# Antibody Fv variants against a Paenibacillus HicB family protein

Target, a HicB family protein from Paenibacillus: MSEDLTLLIEEDYAENNFSIYVPELRLSAVGDTEEEALLCAKDLIEISLANNPSQNLYATKVMRIEIPKFTNSFISTAI

Starting Fv (heavy chain H: and light chain L:, each numbered sequentially): VH: QVQLVQSGAEVKKPGASVKVSCKAFGYTFTDYLIHWVRQAPGQGLEWVGWIDPESGKTNYAQKFQGRVTMTRDTSISTAYMELSRLRSDDTAVYYCARGPKYLFILGIWGQGTMVTVSS VL: DIQMTQSPSSVSASVGDRVTIACRASESISRKLNWYQQRPGKAPQLLIYAASSLLSGVPSRFSGSGSGTDFTLTINSLQPEDFATYYCQQYSNGRVTFGGGTKLEIK

Predicted starting complex, target first:
């Protein structure tokens, strides 16, 4: 039986690394590459659920909202 | 369910060898290292080494160089640790544990295998 | 191999107490340090990774701090289930070292 969890992936250009946040578990991982960060996040998720299988997952909803344009607009990065 | 299942207890005489197995379930065996850690009765944890199941590459603690051999069979998702020239102070519970290849968190552990070395 | 010195080797404490356990590395390991709890007859379980990151599902009374060579695990308001043995574990240069352990006993 598998469960789907949300991964929020951030590439940190200043630190040259990748951060992953798993909101359902309030869990974070960092890696030098996206692949390393993904494997670390997956490992930590599996450890957490193995050690505490009855823990409740936080409810998560991902939404996009429209905001007014500003000087220095946000730039989205394809992953 | 992600888990590691180890072979049963062993009783050996000094000078013999022992081979402990560790079968992985519920994940891609080649994605993670398998570490081996032992614990003598009433004592602390002692790292023996790791094997990368993908490549077969190993890294052993200096104390065990020349006496330990770690292998794997990817077709049955099983890692092995063989310790030779056993002596009484090798009596311990031997654990296998899964960890990532870049962040050595040992979070999924086998149940342990008691190896007793006595005359 | 990097040496890990863990102190104290045992602590006697009461429910509700605050306990601090120290771990010192023989050379800098940055934040490459994990903390484990082990109950008698069981395999160790991860509590804290990367010196201070609390694994999801671990009670918030546990916290870790430090970097470089000096690290601490703190348990605030000790509970009956916290009486166990605690280990620090470093990883560097593809190798692992555990501290000697701290047995936490009920007073």
């Amino acid at each position: 039986m598998s469960e789907d969890l949300t991964l929020l992936i951030e590439e940190d250009y200043a630190e040259n690394n990748f951060s992953i946040y798993v909101p359902e578990l309030r869990l974070s991982a960092v890696g030098d590459t996206e692949e390393e960060a993904l494997l670390c996040a997956k490992d930590l998720i599996e450890i957490s659920l193995a050690n505490n299988p009855s823990q409740n997952l936080y409810a998560t909803k991902v939404m996009r909202i429209e905001i007014p344009k500003f000087t220095n607009s946000f730039i989205s990065t394809a992953i | 369910q992600v888990q590691l299942v180890q072979s049963g207890a062993e009783v050996k005489k000094p000078g013999a060898s022992v081979k402990v197995s560790c079968k992985a379930f519920g994940y891609t065996f080649t994605d993670y290292l398998i570490h081996w850690v032992r614990q003598a009765p009433g004592q602390g944890l002692e790292w023996v080494g790791w094997i990368d199941p993908e490549s077969g590459k190993t890294n052993y603690a200096q104390k065990f160089q020349g006496r330990v051999t770690m292998t794997r069979d990817t077709s049955i998702s099983t890692a092995y640790m063989e310790l030779s020239r056993l002596r009484s102070d090798d009596t311990a519970v031997y654990y296998c544990a899964r960890g990532p290849k870049y962040l050595f968190i040992l979070g999924i552990w086998g149940q342990g295998t008691m190896v007793t070395v006595s005359s | 191999d990097i040496q890990m010195t863990q102190s104290p080797s045992s602590v006697s404490a009461s429910v509700g107490d605050r306990v601090t356990i120290a771990c010192r590395a023989s050379e800098s390991i940055s934040r490459k340090l994990n903390w484990y709890q082990q109950r008698p007859g069981k395999a160790p379980q991860l509590l804290i990774y990367a010196a201070s990151s609390l694994l999801s599902g671990v009670p918030s009374r546990f916290s870790g701090s430090g970097s470089g060579t000096d690290f601490t695990l703190t348990i605030n308001s000790l509970q009956p289930e916290d009486f166990a043995t605690y280990y620090c574990q470093q990883y560097s240069n593809g190798r692992v070292t555990f501290g000697g352990g701290t047995k936490l006993e009920i007073k």

All structures and effects described here were computed predictions, not measurements.

## 1. H:Tyr102→Thr

H:Tyr102→Thr, in CDR-H3, left predicted affinity about the same, so the starting design remained the baseline. The tyrosine had rested against target Glu36 and Leu39, whereas the shorter threonine reached only Glu36. Nearby, H:Tyr32 gained a hydrogen bond to the target's Leu39 backbone and H:Pro100 met target Cys40, which may have offset the loss.

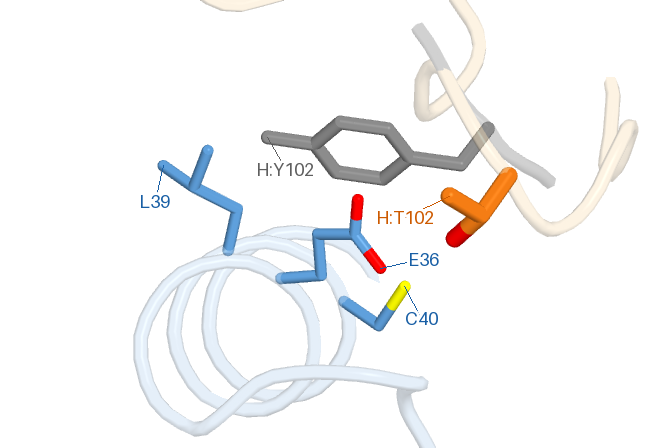
H:Tyr102→Thr beside target Glu36, Leu39 and Cys40, with the old side chain in gray, the new one in orange and target residues in blue. In every panel, a dashed line is a polar contact in that particular model; the description keeps to bonds found in a majority of the models.

## 2. L:Lys32→Ser

With L:Lys32→Ser, in CDR-L1, predicted affinity was higher, and this candidate became the baseline. Neither lysine nor serine made a consistent contact with the target, so the contacts did not explain the gain.

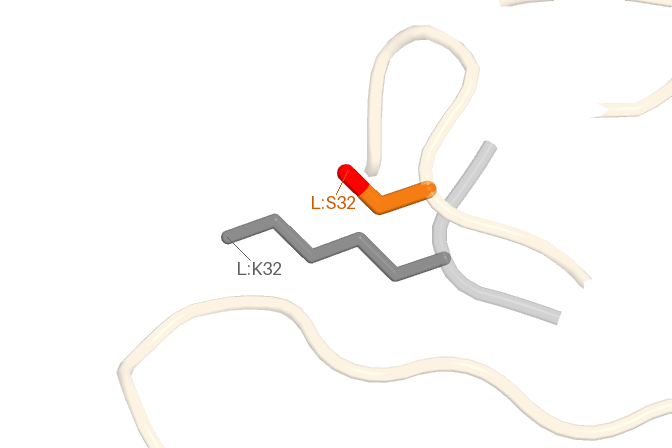
L:Lys32→Ser, with no target residue near enough to draw.

## 3. H:Gly99→Ser and H:Leu103→Lys

Two CDR-H3 edits, H:Gly99→Ser and H:Leu103→Lys, together made the modelled interaction stronger and were both carried forward. H:99 had no lasting target contact before or after. At H:103, leucine had lain against target Cys40, while lysine only grazed Val30 and Cys40. Looser packing offered no clear reason for the gain, and neither edit could be credited alone.

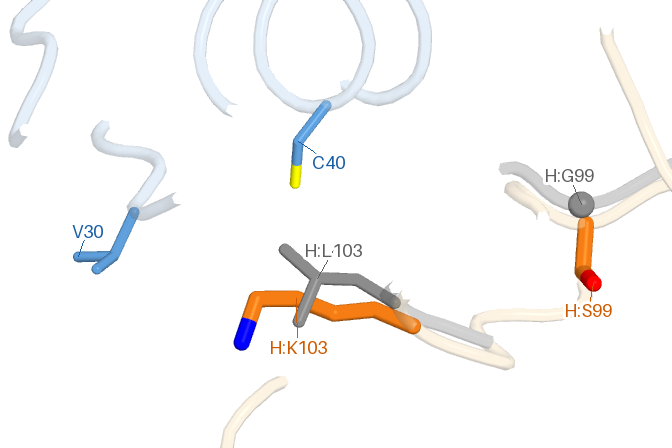
H:Leu103→Lys and H:Gly99→Ser with target Val30 and Cys40.

## 4. H:Gly107→Phe

H:Gly107→Phe, in CDR-H3, gave much lower predicted affinity and was dropped. Glycine had sat just within reach of Ile47 and Asn51 on the target helix, and with phenylalanine the Fv could not be placed reliably. There was probably no room for a ring here, or the loop needed a backbone shape that favors glycine.

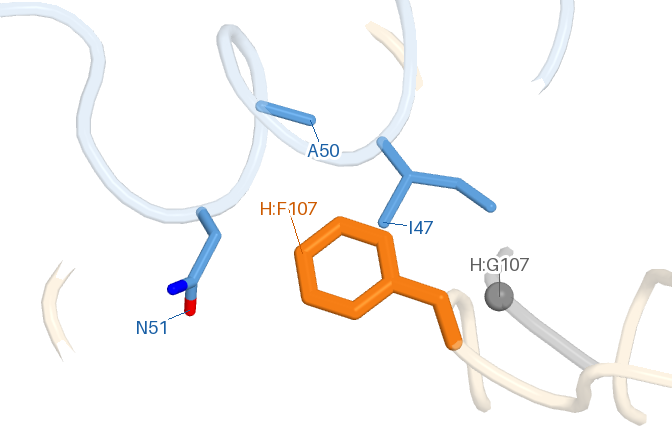
H:Gly107→Phe with target Ile47, Ala50 and Asn51.

## 5. H:Tyr32→Lys

The modelled interaction became much weaker with H:Tyr32→Lys in CDR-H1, and the baseline stood. Tyrosine had packed against target Asp43, and lysine formed a salt bridge with it instead. Since H:Arg98 already paired with that aspartate, a second positive charge may have added too little to pay for its desolvation and for the loss of the aromatic surface.

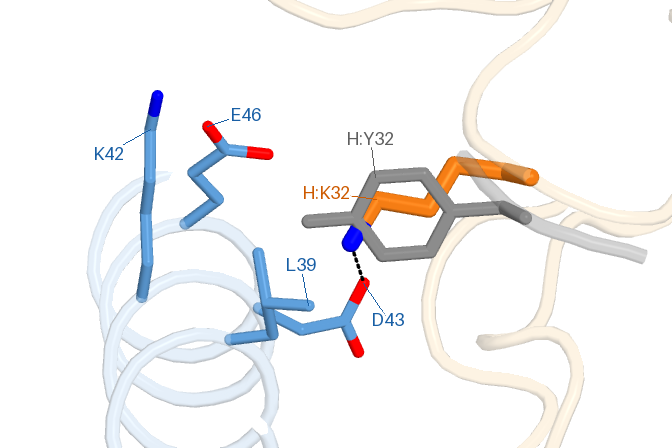
H:Tyr32→Lys with target Leu39, Lys42, Asp43 and Glu46.

## 6. H:Gly107→Tyr and L:Ser56→Tyr

Combining H:Gly107→Tyr with L:Ser56→Tyr, in CDR-L2, was expected to reduce affinity sharply, and neither edit was kept. The serine had hydrogen-bonded to the target's Leu25 backbone and Gln55, bonded to Ser48 through its own backbone, and nestled against Leu25 and Leu27. The candidate had no dependable binding orientation. A ring at H:107 could have been enough to cause this, as in candidate 4, so the effect of L:Tyr56 stayed unknown.

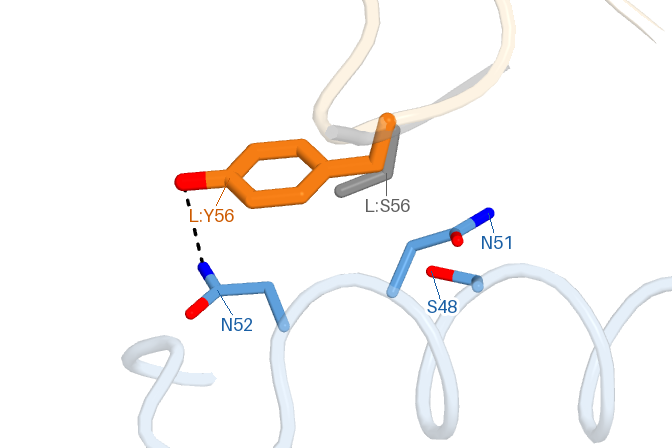
L:Ser56→Tyr with target Ser48, Asn51 and Asn52, the old binder overlaid on the new pose.

## 7. H:Pro100→Leu

H:Pro100→Leu, in CDR-H3, was expected to enhance affinity and joined the baseline. Proline had touched only target Asp43, while leucine also covered Leu39 and Cys40. H:Tyr102 and H:Lys103 gained hydrogen bonds to the target backbone at Glu36 and Val30, respectively, and L:Gln45 settled against target Asn51. The benefit could have come from the added contacts or from freeing the loop of proline's backbone restraint; this candidate alone could not separate the two.

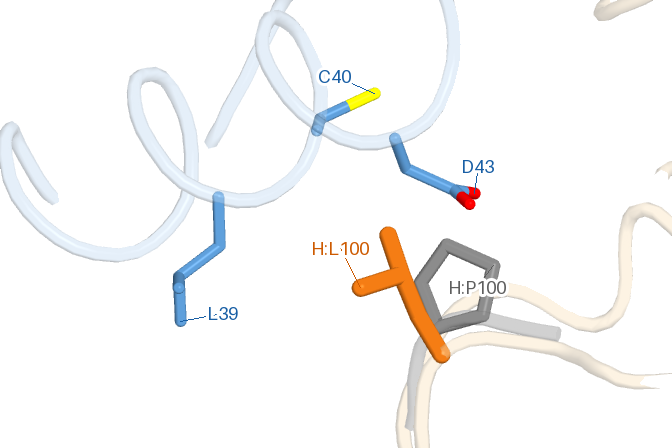
H:Pro100→Leu with target Leu39, Cys40 and Asp43.

## 8. H:Leu100→Pro and H:Phe104→Pro

Predicted affinity was lower with H:Leu100→Pro and H:Phe104→Pro, so the pair was discarded. The restored proline kept target Asp43 but lost Leu39 and Cys40, and H:104 had no regular target contact as either residue. Undoing the previous edit could account for the decline, although a second proline may also have constrained CDR-H3.

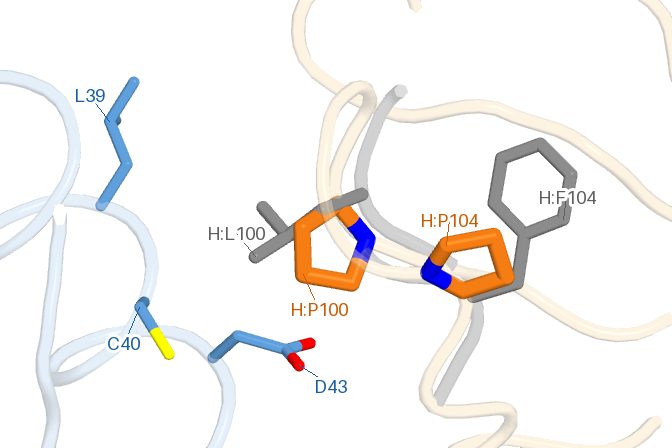
H:Leu100→Pro and H:Phe104→Pro with target Leu39, Cys40 and Asp43.

## 9. L:Ser53→Arg and L:Ser56→Gln

The CDR-L2 edits L:Ser53→Arg and L:Ser56→Gln made no clear difference to predicted affinity and were not adopted. Arginine turned a glancing contact with target Ser28 into a hydrogen bond. Glutamine still bonded to the target's Leu25 backbone, Ser48 and Gln55. However, L:Gln45, L:Leu46 and L:Leu55 lost their packing against target Asn51, Ile47 and Ser48, respectively, so gains and losses may have cancelled.

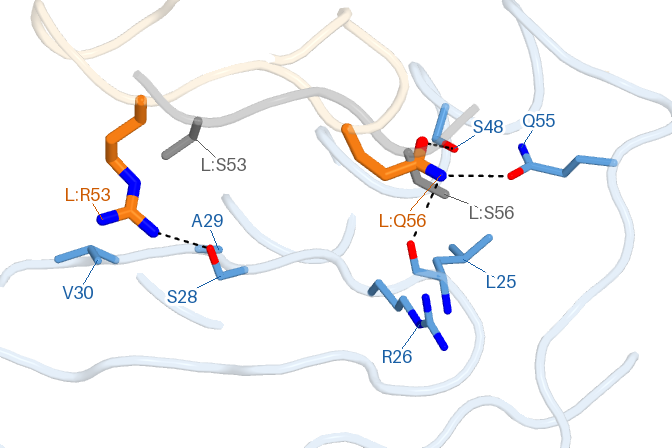
L:Ser56→Gln and L:Ser53→Arg with target Leu25, Arg26, Ser28, Ala29, Val30, Ser48 and Gln55.

## 10. H:Leu100→Ser

After H:Leu100→Ser the modelled interaction was about as strong as before, and leucine stayed in the baseline. Serine touched only target Asp43. The hydrogen bonds from H:Tyr102 and H:Lys103 to the target backbone disappeared, as did the contact of L:Ser56 with target Leu27, while H:Lys103 came to rest on target Cys40. That serine matched leucine suggested candidate 7 owed more to removing proline than to adding hydrophobic surface.

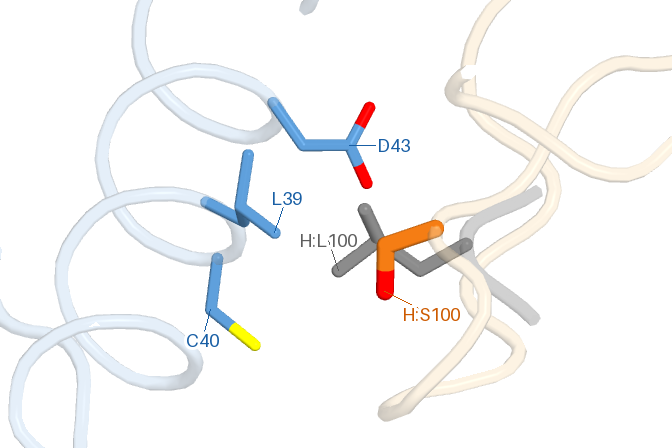
H:Leu100→Ser with target Leu39, Cys40 and Asp43.

## 11. H:Gly107→Trp

H:Gly107→Trp greatly weakened the modelled interaction and was rejected. Glycine's light contact with target Ile47 and Asn51 gave way to a complex of uncertain geometry. As with phenylalanine, the likely cause was a bulky ring at a point where CDR-H3 passed close to the helix.

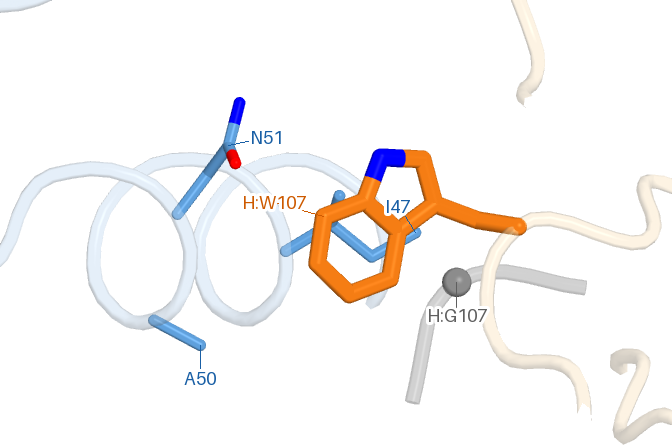
H:Gly107→Trp with target Ile47, Ala50 and Asn51.

## 12. H:Tyr102→His

Predicted affinity held roughly level with H:Tyr102→His, and the baseline was unchanged. Tyrosine had leaned on target Glu36 and hydrogen-bonded to its backbone, whereas histidine made no persistent contact. These interactions at the end of the contacted stretch of helix apparently contributed little.

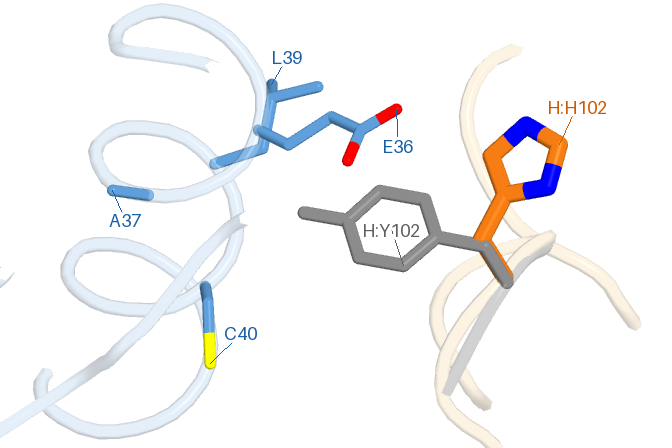
H:Tyr102→His with target Glu36, Ala37, Leu39 and Cys40.

## 13. H:Tyr32→Asn and H:Gly107→Trp

A candidate with both H:Tyr32→Asn and H:Gly107→Trp had far lower predicted affinity and was set aside. Asparagine removed the ring that had lain against target Asp43, but the new complex was too uncertain for its contacts to be read. The tryptophan had already caused a large drop alone, so nothing could be concluded about asparagine.

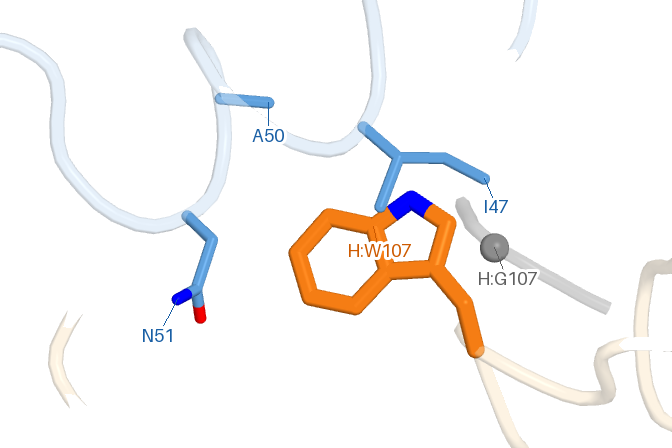
H:Gly107→Trp in this candidate, with target Ile47, Ala50 and Asn51.

## 14. H:Arg98→Gly

H:Arg98→Gly, at the base of CDR-H3, was expected to reduce affinity greatly and was not retained. Arginine had formed salt bridges with target Asp43 and Glu46, which lie about one helical turn apart, a spacing suited to its broad guanidinium group. Without it no trustworthy binding mode emerged, suggesting that this charge pairing anchored the Fv. Glycine may also have loosened the loop.

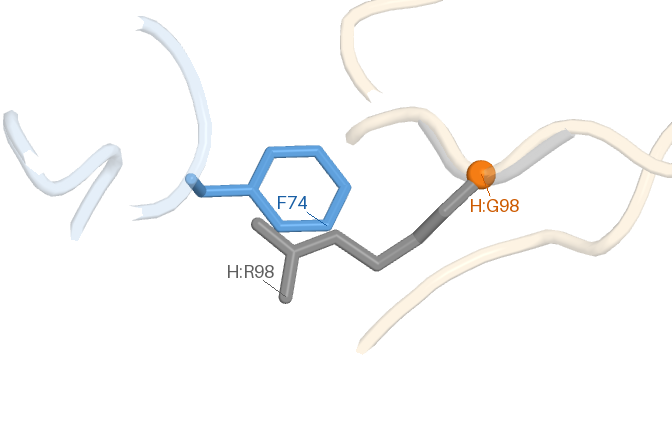
H:Arg98→Gly with target Phe74, the old binder overlaid on the new pose.

## 15. H:Tyr102→Leu

H:Tyr102→Leu had little effect on the modelled interaction, and tyrosine was kept. Leucine preserved the packing against target Glu36 but had no hydroxyl for the hydrogen bond to its backbone. Together with threonine and histidine, it marked H:102 as tolerant of quite different side chains.

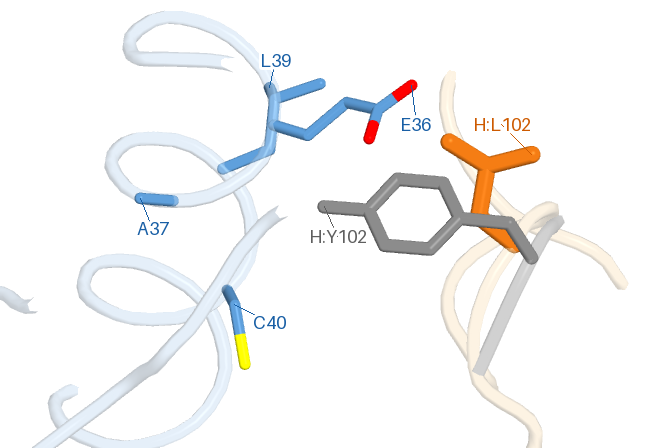
H:Tyr102→Leu with target Glu36, Ala37, Leu39 and Cys40.

## 16. L:Ser56→Arg

L:Ser56→Arg lowered predicted affinity and did not enter the baseline. Arginine kept the hydrogen bonds to the target's Leu25 backbone and Gln55, added one to the Asn56 backbone, and lay against Leu25, Ser48 and Tyr58. It gave up the hydrogen bond to target Ser48 and the contact with Leu27, while L:Gln45 and L:Leu55 lost their packing on target Asn51 and Ser48. The long side chain seemed to reach new partners at the expense of the close fit around it.

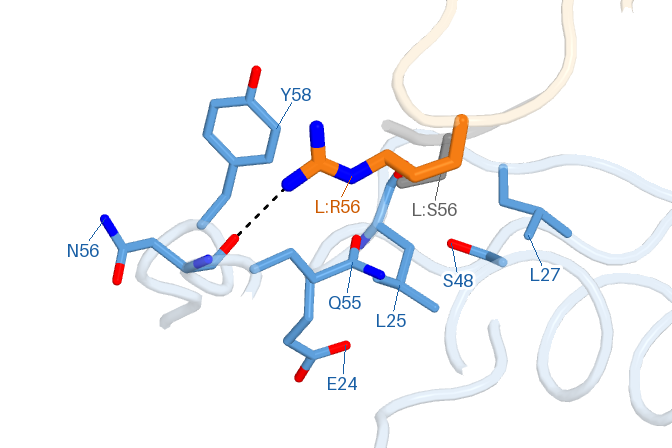
L:Ser56→Arg with target Glu24, Leu25, Leu27, Ser48, Gln55, Asn56 and Tyr58.

## 17. H:Ile108→Asp

Predicted affinity fell steeply with H:Ile108→Asp in CDR-H3, and the edit was dropped. Isoleucine had joined L:Leu46 and L:Leu55 in a hydrophobic cluster around target Ile47. With aspartate, the Fv had no well-defined position on the target, probably because burying a carboxylate among nonpolar side chains is costly.

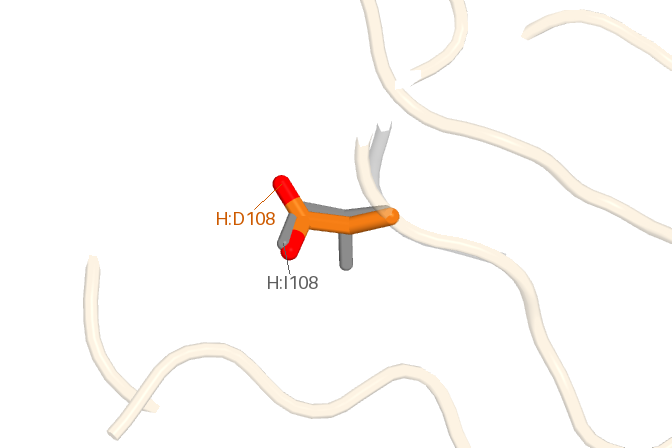
H:Ile108→Asp with the old binder overlaid on the new pose and no target residue near enough to draw.

## 18. H:Leu100→Phe

The modelled interaction got weaker with H:Leu100→Phe, so leucine remained. The ring touched target Glu36 as well as Leu39, Cys40 and Asp43, and the L:Ser56 backbone gained a hydrogen bond to target Asn52. Meanwhile H:Tyr102 lost its hydrogen bond to the Glu36 backbone, and L:Gln45 no longer packed against target Asn51. Candidate 10 had lost the same hydrogen bond without penalty, so a shift in fit caused by the ring's bulk seemed the likelier explanation.

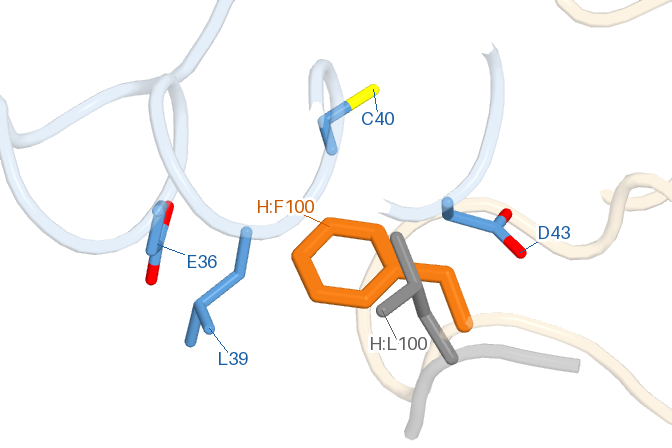
H:Leu100→Phe with target Glu36, Leu39, Cys40 and Asp43.

## Final design

The best design overall was candidate 7: VH: QVQLVQSGAEVKKPGASVKVSCKAFGYTFTDYLIHWVRQAPGQGLEWVGWIDPESGKTNYAQKFQGRVTMTRDTSISTAYMELSRLRSDDTAVYYCARSLKYKFILGIWGQGTMVTVSS VL: DIQMTQSPSSVSASVGDRVTIACRASESISRSLNWYQQRPGKAPQLLIYAASSLLSGVPSRFSGSGSGTDFTLTINSLQPEDFATYYCQQYSNGRVTFGGGTKLEIK

It carried L:Lys32→Ser, H:Gly99→Ser, H:Pro100→Leu and H:Leu103→Lys. Its predicted affinity was much higher than that of the starting Fv, and its interface was modelled with moderate confidence.

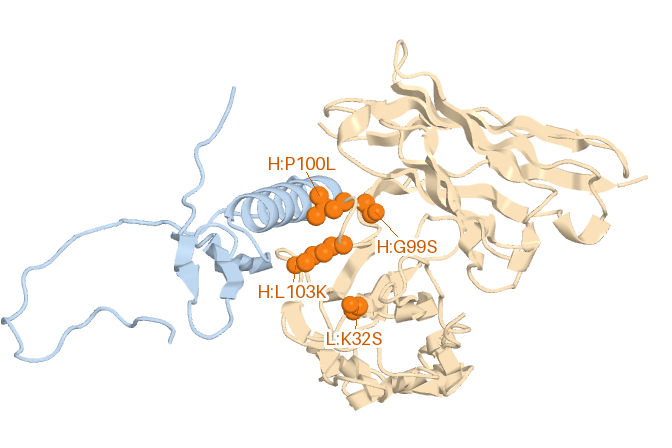
The whole final complex, with the target in pale blue, the binder in pale orange and the side chains that differ from the start as orange spheres.

## What the target wanted from a binder

The predictions favored a binder that matched both the acidic and the hydrophobic parts of the target helix. At target Asp43 and Glu46, that meant arginine at H:98, with the H:Tyr32 ring against Asp43. Around target Ile47, it meant a nonpolar side chain at H:108 alongside L:Leu46 and L:Leu55, and glycine at H:107. A small polar serine suited L:56, where it linked target Leu25, Ser48 and Gln55, although glutamine was tolerated when paired with L:Arg53. L:Tyr49 also engaged target Ser28 and Leu44 but was never varied.

At H:100 the predictions favored leucine or serine over proline or phenylalanine, while H:102 accepted every replacement tried. They also favored L:Ser32 and the pair H:Ser99 and H:Lys103, for reasons the contacts left unclear.

The largest predicted losses came from aromatic rings at H:107, aspartate at H:108, lysine at H:32 and removal of H:Arg98. Arginine at L:56 and phenylalanine at H:100 were also best avoided: each reached more of the target, yet predicted affinity was lower.